# Editing a nanobody against a MORN repeat protein

The starting design was a 126-residue nanobody (VHH) that lay across the strands of a MORN repeat variant from Flavobacteriaceae, touching it mainly through CDR2 and CDR3. Nothing was measured at the bench: all structures and effects on binding were computed.

Target sequence: MKIVMSLGALLLTCMLSAQQPEPRMERVGEQVKATYYHDNGEIAQVGFYQDGKLHGEWKMYDNEGKKLAMGQYIEGVRTGKWFFWEADGLKEVDYEQNKISRVVKWNQGEAVVVNE

Starting binder: QVQLVESGGGPVEAGGSLRLSCAASGRTDSIKVMAWFRQAPGKEREFLSVLYWRTGFTSIADSVKGRFTMSRDPAKITVYLQMNGLKPEDTAVYYCAASRVPFFIYDTSEDEYDDWGQGTQVTVSS

A model of the two together, with the target as the first chain:
């Protein structure tokens, strides 16, 4: 006799027992590549550390694998162009040593400068 | 403006538990990230945990991993810090913070947060 569990019961059991997977840390030359996960196992963030500080390219994803943000650090300091995929459009931010120097927001394919 | 109010602090015996709450009000639609920090007497403010509002993703500092858990109530724009297995060294003022700009979870600088609560005292006795 085979016992078939309902789909609803299986989903509830998985939800009650789900935990965030532990981050994966990989040495890559003088850097450590870090990968962080959502509760469902999809990648939440991925990036690099050097000398214990955020360094190089960093990316953030939603729980369906869609990109939410990307940018870069140098020795823990935000720098260069960053992208944020927000609900109402794409936001580009230029950083100079952790300070915002320019923001461009795209609405329906049209850019609007929100600061100078 | 966003206003943050912490609550749930107080005295507790070692080994006990507390749940802190942080209720947000004002322009709460602008909140992208909320976090917990603490400051023990004579020490610098210490990052504890962060929650990304849009996804509910959380991360917690190694120093309290396994004992503290951050969570949220999306209906009330409220975050919680569940603290278990409390020790005297957990005695501190606990602060809630919010940011309007999303950033990566291991950017733990307090300079990245726009709004701060006044704090709630947690005192753990032996």
């Amino acid at each position: 006799m085979k016992i078939v569990m309902s789909l609803g019961a299986l989903l509830l059991t998985c939800m009650l027992s789900a935990q965030q997977p532990e981050p994966r840390m990989e040495r890559v030359g003088e850097q450590v590549k870090a990968t962080y996960y959502h509760d469902n196992g999809e990648i939440a963030q991925v990036g690099f550390y050097q000398d214990g500080k955020l360094h190089g390219e960093w990316k953030m994803y939603d729980n369906e694998g869609k990109k939410l943000a990307m940018g870069q650090y140098i020795e823990g300091v935000r720098t260069g162009k960053w992208f944020f995929w927000e609900a109402d459009g794409l936001k580009e931010v230029d950083y100079e040593q952790n300070k915002i120097s320019r923001v461009v927001k795209w609405n329906q394919g049209e850019a609007v400068v929100v600061n100078e | 403006q966003v206003q943050l109010v912490e609550s749930g602090g107080g005295p507790v015996e070692a080994g006990g538990s507390l749940r802190l709450s942080c209720a947000a009000s004002g322009r709460t639609d602008s909140i992208k990230v909320m976090a917990w920090f603490r400051q023990a007497p004579g020490k610098e403010r210490e990052f504890l945990s962060v929650l990304y509002w849009r996804t509910g993703f959380t991360s917690i500092a190694d120093s309290v991993k396994g004992r503290f858990t951050m969570s949220r109530d999306p209906a009330k724009i409220t975050v919680y810090l569940q603290m278990n297995g409390l020790k005297p060294e957990d005695t501190a003022v606990y602060y809630c913070a919010a940011s309007r700009v999303p950033f990566f979870i291991y950017d733990t600088s307090e300079d990245e947060y726009d709004d701060w609560g006044q704090g709630t005292q947690v005192t753990v006795s032996s």

Numbering runs sequentially along each chain, without an antibody scheme. In CDR3, binder Phe104 sat among target residues including Trp58, Met60, Tyr73 and Trp82, while binder Ile105 made a backbone hydrogen bond to target Gln45. In CDR2, binder Phe57 rested against target Tyr37, His38 and Ala44. Salt bridges joined binder Lys65 to target Glu22 and binder Glu112 to target Arg78.

## 1. Phe57 to Thr and Phe104 to Ile

Binding after Phe57 to Thr and Phe104 to Ile was predicted to be weaker, so the starting design remained the running best. Both edits replaced a flat ring at the interface with a smaller, branched side chain. The variant could not be placed reliably on the target, leaving its contacts unknown. Lost packing was a plausible cause, but the two edits could not be separated.

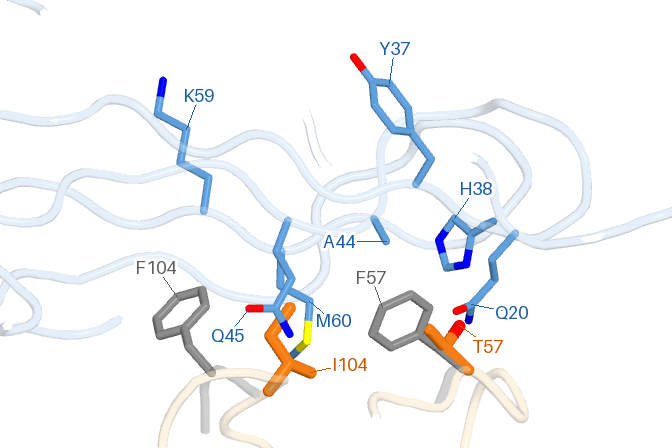
Phe104 to Ile and Phe57 to Thr are laid onto the earlier pose, with old side chains gray, new ones orange, and target residues including Tyr37, His38 and Met60 blue. Each close-up shows one of several predicted models, with close polar atoms joined by dashes; the discussion ignores those that don't recur across predictions.

## 2. Thr58 to Val and Phe103 to Tyr

Thr58 to Val with Phe103 to Tyr made predicted binding about the same, and neither edit was kept. Binder Thr58 had made a backbone hydrogen bond to target Gln20, whereas valine found no lasting contact. Binder Phe103 had only grazed target Gln45 and Met60, while tyrosine leaned against target Arg78. A small loss and gain may have cancelled, or neither mattered much.

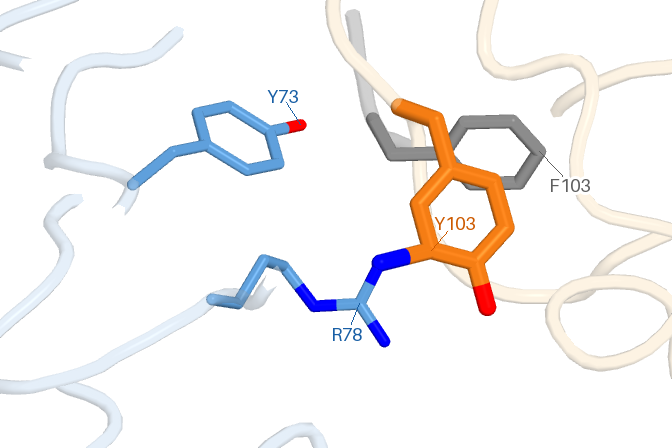
Phe103 to Tyr is shown with target Tyr73 and Arg78.

## 3. Phe57 to Tyr and Phe104 to His

Next came Phe57 to Tyr with Phe104 to His, predicted to bind far more loosely than the running best. No dependable pose emerged. Both edits kept a ring but added polarity, and histidine may have suited the largely hydrophobic surroundings of binder position 104 poorly. The new hydroxyl at position 57 could also have contributed.

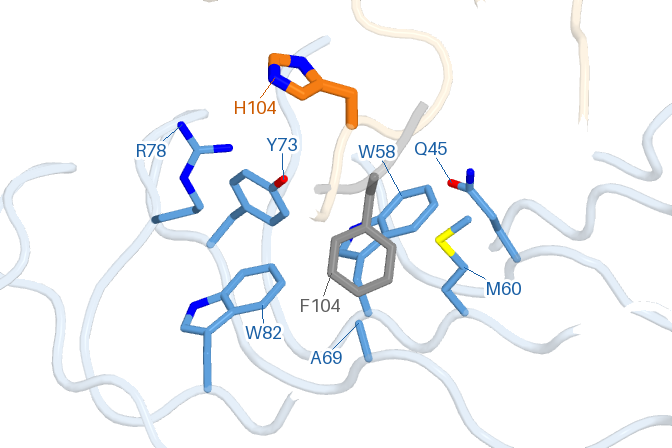
Phe104 to His is shown among target Trp58, Met60, Tyr73 and Trp82.

## 4. Pro102 to Tyr

When Pro102 to Tyr was introduced, predicted binding improved greatly, and this variant became the running best. Proline had touched target Met60 and Phe84. Tyrosine kept both and also reached target Leu68 and Ala69, suggesting that the larger ring covered a hydrophobic patch that proline had left partly bare.

The CDR2 contacts shifted too. Binder Arg54 traded a hydrogen bond to the backbone of target Trp85 for a salt bridge with target Asp62. Binder Thr55 gained target Asn63, and binder Phe57 exchanged target His38 for Tyr36. Some of the benefit may therefore have been indirect.

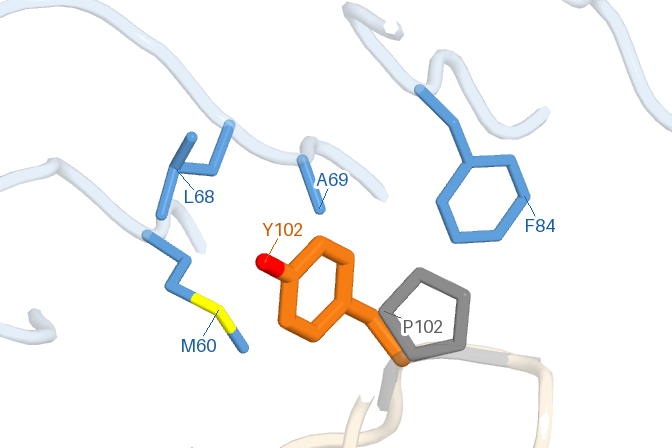
Pro102 to Tyr is shown with target Met60, Leu68, Ala69 and Phe84.

## 5. Phe104 to Ile

The Phe104 to Ile form was predicted to perform far worse than the running best. Phenylalanine had nestled in a pocket lined by target Trp58, Met60, Ala69, Met70, Tyr73 and Trp82, and the isoleucine variant had no trustworthy pose. Since isoleucine is also hydrophobic, this single edit suggested that the pocket needed the size and flat shape of the ring as well.

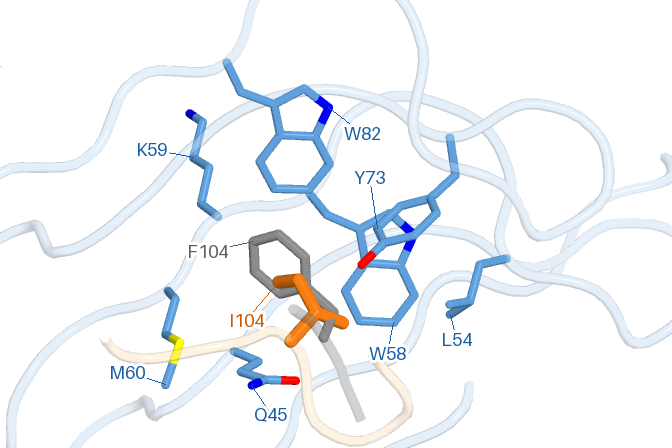
Phe104 to Ile is shown among target Trp58, Met60, Tyr73 and Trp82.

## 6. Phe57 to Thr and Tyr106 to Val

Computed binding after Phe57 to Thr and Tyr106 to Val was much weaker. Binder Phe57 had spanned target Gln20, Tyr36, Tyr37 and Ala44, while threonine offered only a hydrogen bond to target His38. Binder Val106 kept tyrosine's contact with target Tyr36 and added Tyr49, Leu54 and Trp58, but binder Tyr102, Phe104 and Ile105 each lost some packing. Removing the CDR2 ring seemed the likelier cause, though this pair could not establish it.

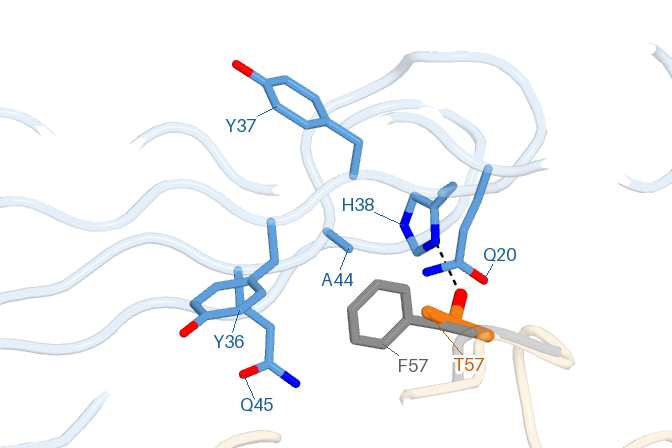
Phe57 to Thr is shown with target Tyr36, Tyr37, His38 and Ala44.

## 7. Phe57 to Ser

Phe57 to Ser alone made predicted binding much weaker. Where the variant sat was uncertain, so its contacts could not be compared. Serine is small and polar, and presumably could not cover the surface around target Tyr36, Tyr37 and Ala44 as phenylalanine had.

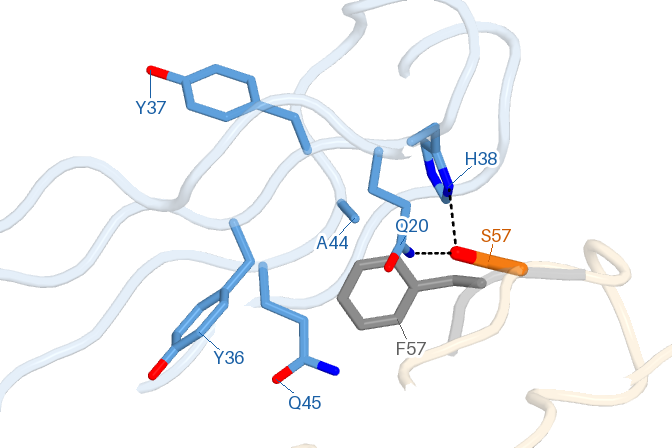
Phe57 to Ser is shown with target Gln20, Tyr36, Tyr37 and Ala44.

## 8. Tyr102 to Arg and Phe103 to Tyr

For Tyr102 to Arg with Phe103 to Tyr, the prediction was far looser binding than the running best. Binder Arg102 retained target Phe84 but gave up Met60, Leu68 and Ala69, while binder position 103 stayed at the fringe of the interface. The salt bridge from binder Arg54 to target Asp62 also disappeared. A flexible, charged side chain was probably a poor cover for the hydrophobic patch, although the arginine edit was not isolated.

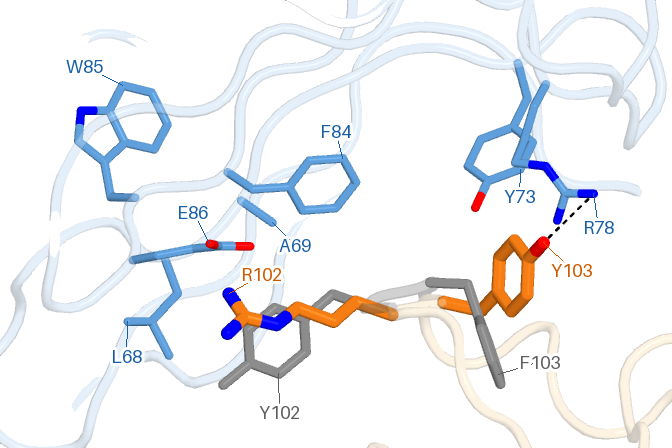
Tyr102 to Arg and Phe103 to Tyr are shown with target Leu68, Ala69, Arg78 and Phe84.

## 9. Tyr52 to Glu and Phe104 to Leu

When Tyr52 to Glu and Phe104 to Leu entered the running best, modelled binding declined sharply. Binder Glu52 still touched target Met60 but lacked tyrosine's hydrogen bond to target Gln45. Binder Leu104 picked up target Leu54 while losing much of the pocket, including Met60, Ala69 and Trp82. Binder Asp107 also let go of target Tyr73 and Arg78. An underfilled pocket could explain the decline, and the new charge may have added to it.

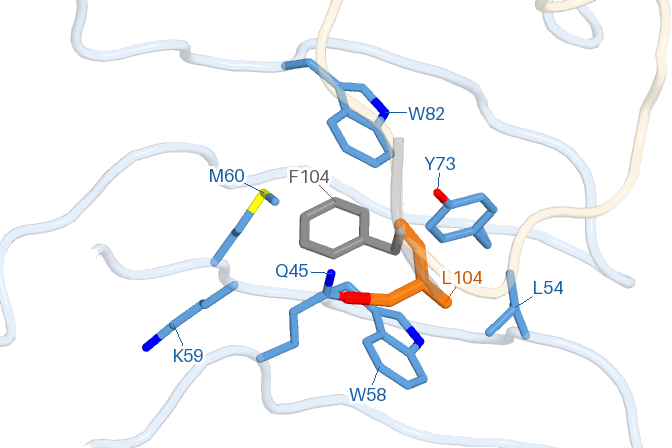
Phe104 to Leu is shown among target Leu54, Trp58, Tyr73 and Trp82.

## 10. Thr55 to Leu

The Thr55 to Leu form was predicted to perform far worse than the running best. Threonine had fitted against the polar target loop residues His38, Asp62 and Asn63. Leucine touched target Asp62 and Leu68, while binder Arg54 and Tyr102 both lost that same Leu68, and Arg54 lost its salt bridge. The bulkier side chain apparently took space that its neighbours had used better.

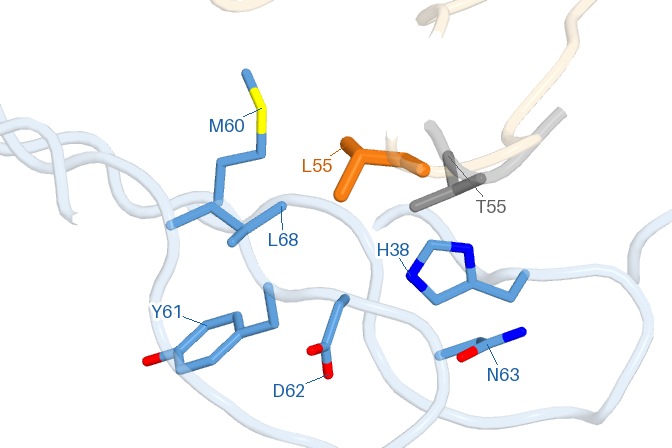
Thr55 to Leu is shown with target His38, Asp62, Asn63 and Leu68.

## 11. Phe57 to Thr

Binding after Phe57 to Thr alone was predicted to be much weaker, and no reliable pose was found. This edit was thus enough to cause a large loss without its partner from variant 6. Together with the serine result, it suggested that a small polar residue could not replace the ring against target Tyr36, Tyr37 and Ala44.

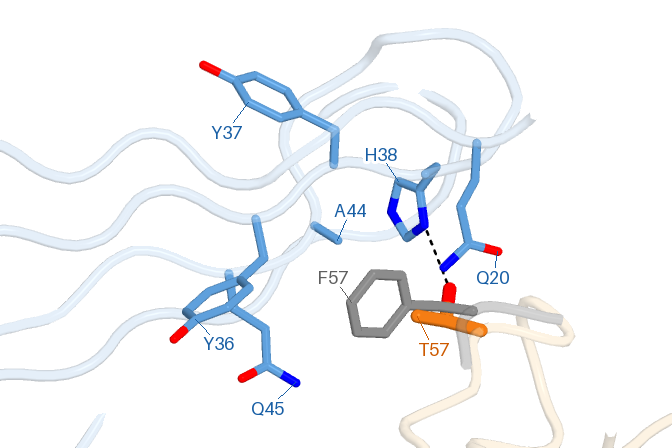
Phe57 to Thr is shown with target Gln20, Tyr36, Tyr37 and Ala44.

## 12. Ile105 to Val and Glu112 to Gly

Ile105 to Val with Glu112 to Gly made predicted binding stronger, and both edits joined Tyr102 in the running best. Binder Val105 lost isoleucine's contact with target Trp58 but stayed against target Tyr36 and Gln45, with the backbone hydrogen bond intact. Binder Gly112 only brushed target Arg78, where glutamate had formed a salt bridge. These contacts did not explain the gain. Glycine may have let the loop relax, and exposed salt bridges often contribute little.

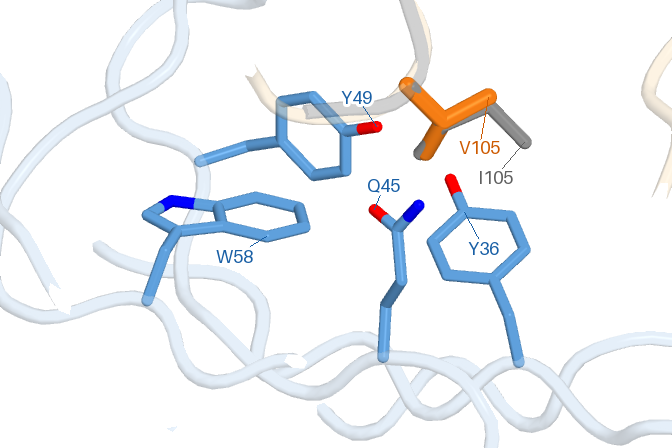
Ile105 to Val is shown with target Tyr36, Gln45, Tyr49 and Trp58.

## 13. Val101 to Leu and Phe104 to Tyr

Next was Val101 to Leu with Phe104 to Tyr, expected to bind more loosely than the running best. Binder position 101 touched target Phe84 either way. Binder Tyr104 stayed in the pocket and hydrogen-bonded to the backbones of target Trp58, Ala69 and Met70, but no longer packed against the latter two. Burying a hydroxyl means stripping away its water, and the new bonds may not have repaid that cost.

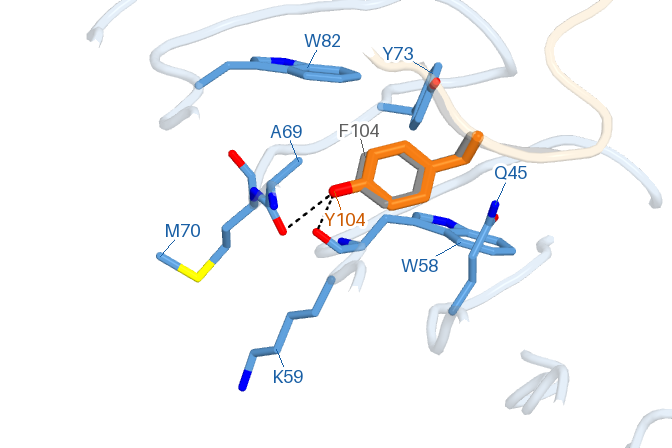
Phe104 to Tyr is shown among target Trp58, Ala69, Met70 and Tyr73.

## 14. Val101 to Leu and Tyr106 to Gly

When Val101 to Leu and Tyr106 to Gly were introduced, predicted binding improved, and both were carried forward. Leucine kept valine's contact with target Phe84. Binder Gly106 gave up tyrosine's packing against target Tyr36 and merely skimmed Tyr49 and Leu54, while binder Asp107 gained contact with target Leu54. Removing the ring may have let this stretch settle more comfortably, but neither edit could be credited alone.

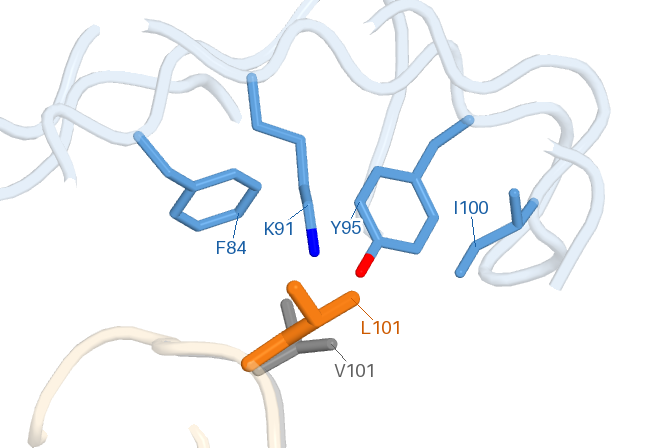
Val101 to Leu is shown with target Phe84, Lys91, Tyr95 and Ile100.

## 15. Tyr52 to Asn

The Tyr52 to Asn form was predicted to perform on a par with the running best and was not kept. Asparagine lost the hydrogen bond to target Gln45 and scarcely reached target Met60 or Leu68. Some CDR3 packing also went, but new contacts elsewhere may have compensated, including backbone hydrogen bonds from binder Val105 to target Tyr49 and binder Asp111 to target Arg78.

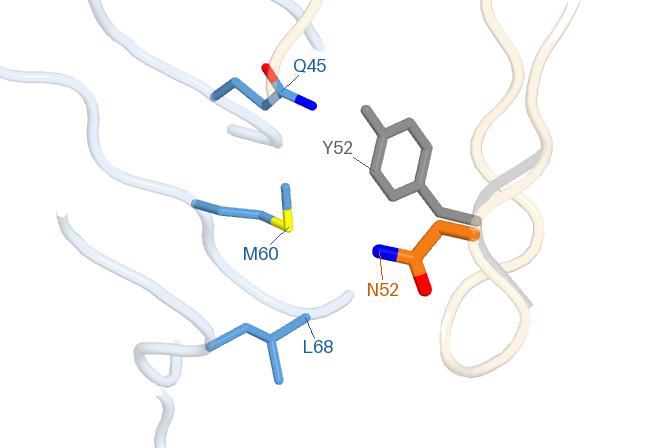
Tyr52 to Asn is shown with target Gln45, Met60 and Leu68.

## 16. Tyr102 to Thr and Phe104 to Leu

Modelled binding after Tyr102 to Thr and Phe104 to Leu was much weaker. Binder Thr102 lost target Leu68 and Ala69, and binder Leu104 lost target Lys59, Met60, Ala69 and Met70 while gaining Gln45. New packing by binder Leu101 against target Val93 and Ile100 apparently could not make up for removing both rings.

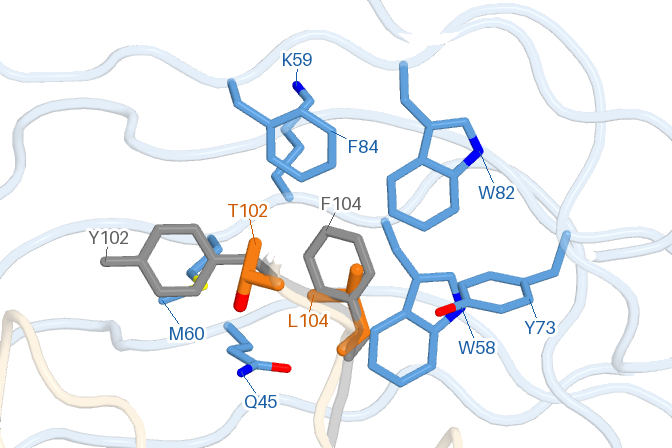
Phe104 to Leu and Tyr102 to Thr are shown with target Trp58, Met60, Trp82 and Phe84.

## What this target wants from a binder

The overall best was variant 14, predicted to bind far better than the start, with a confidently modelled interface. It carried Val101 to Leu, Pro102 to Tyr, Ile105 to Val, Tyr106 to Gly and Glu112 to Gly, all in CDR3.

Final binder: QVQLVESGGGPVEAGGSLRLSCAASGRTDSIKVMAWFRQAPGKEREFLSVLYWRTGFTSIADSVKGRFTMSRDPAKITVYLQMNGLKPEDTAVYYCAASRLYFFVGDTSEDGYDDWGQGTQVTVSS

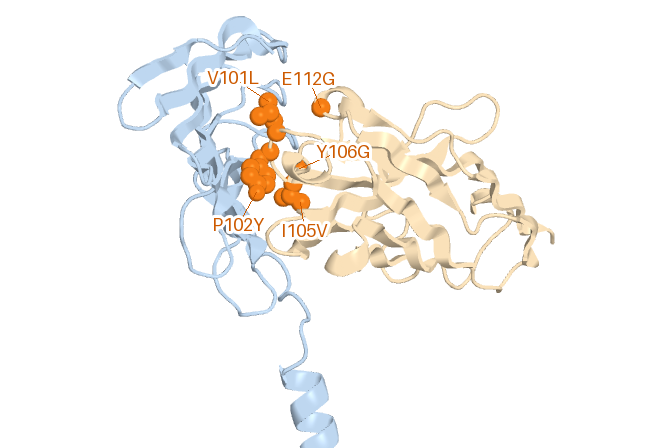
The final complex is shown with the target pale blue, the binder pale orange, and side chains that differ from the start as orange spheres.

The predictions favored three aromatic anchors on the binder: Phe104 in the pocket of target Trp58, Tyr73 and Trp82; Tyr102 across target Met60, Leu68, Ala69 and Phe84; and Phe57 against target Tyr36, Tyr37 and Ala44. They also preferred compact threonine to leucine at binder position 55, beside the salt bridge from binder Arg54 to target Asp62.

Away from those anchors, they favored smaller residues at binder positions 105, 106 and 112 and leucine at 101, though only as paired edits. Binder positions 52, 58 and 103 tolerated some change. The edits to avoid, on these predictions, were shrinking an aromatic anchor, adding polarity at binder position 104 and adding bulk at binder position 55.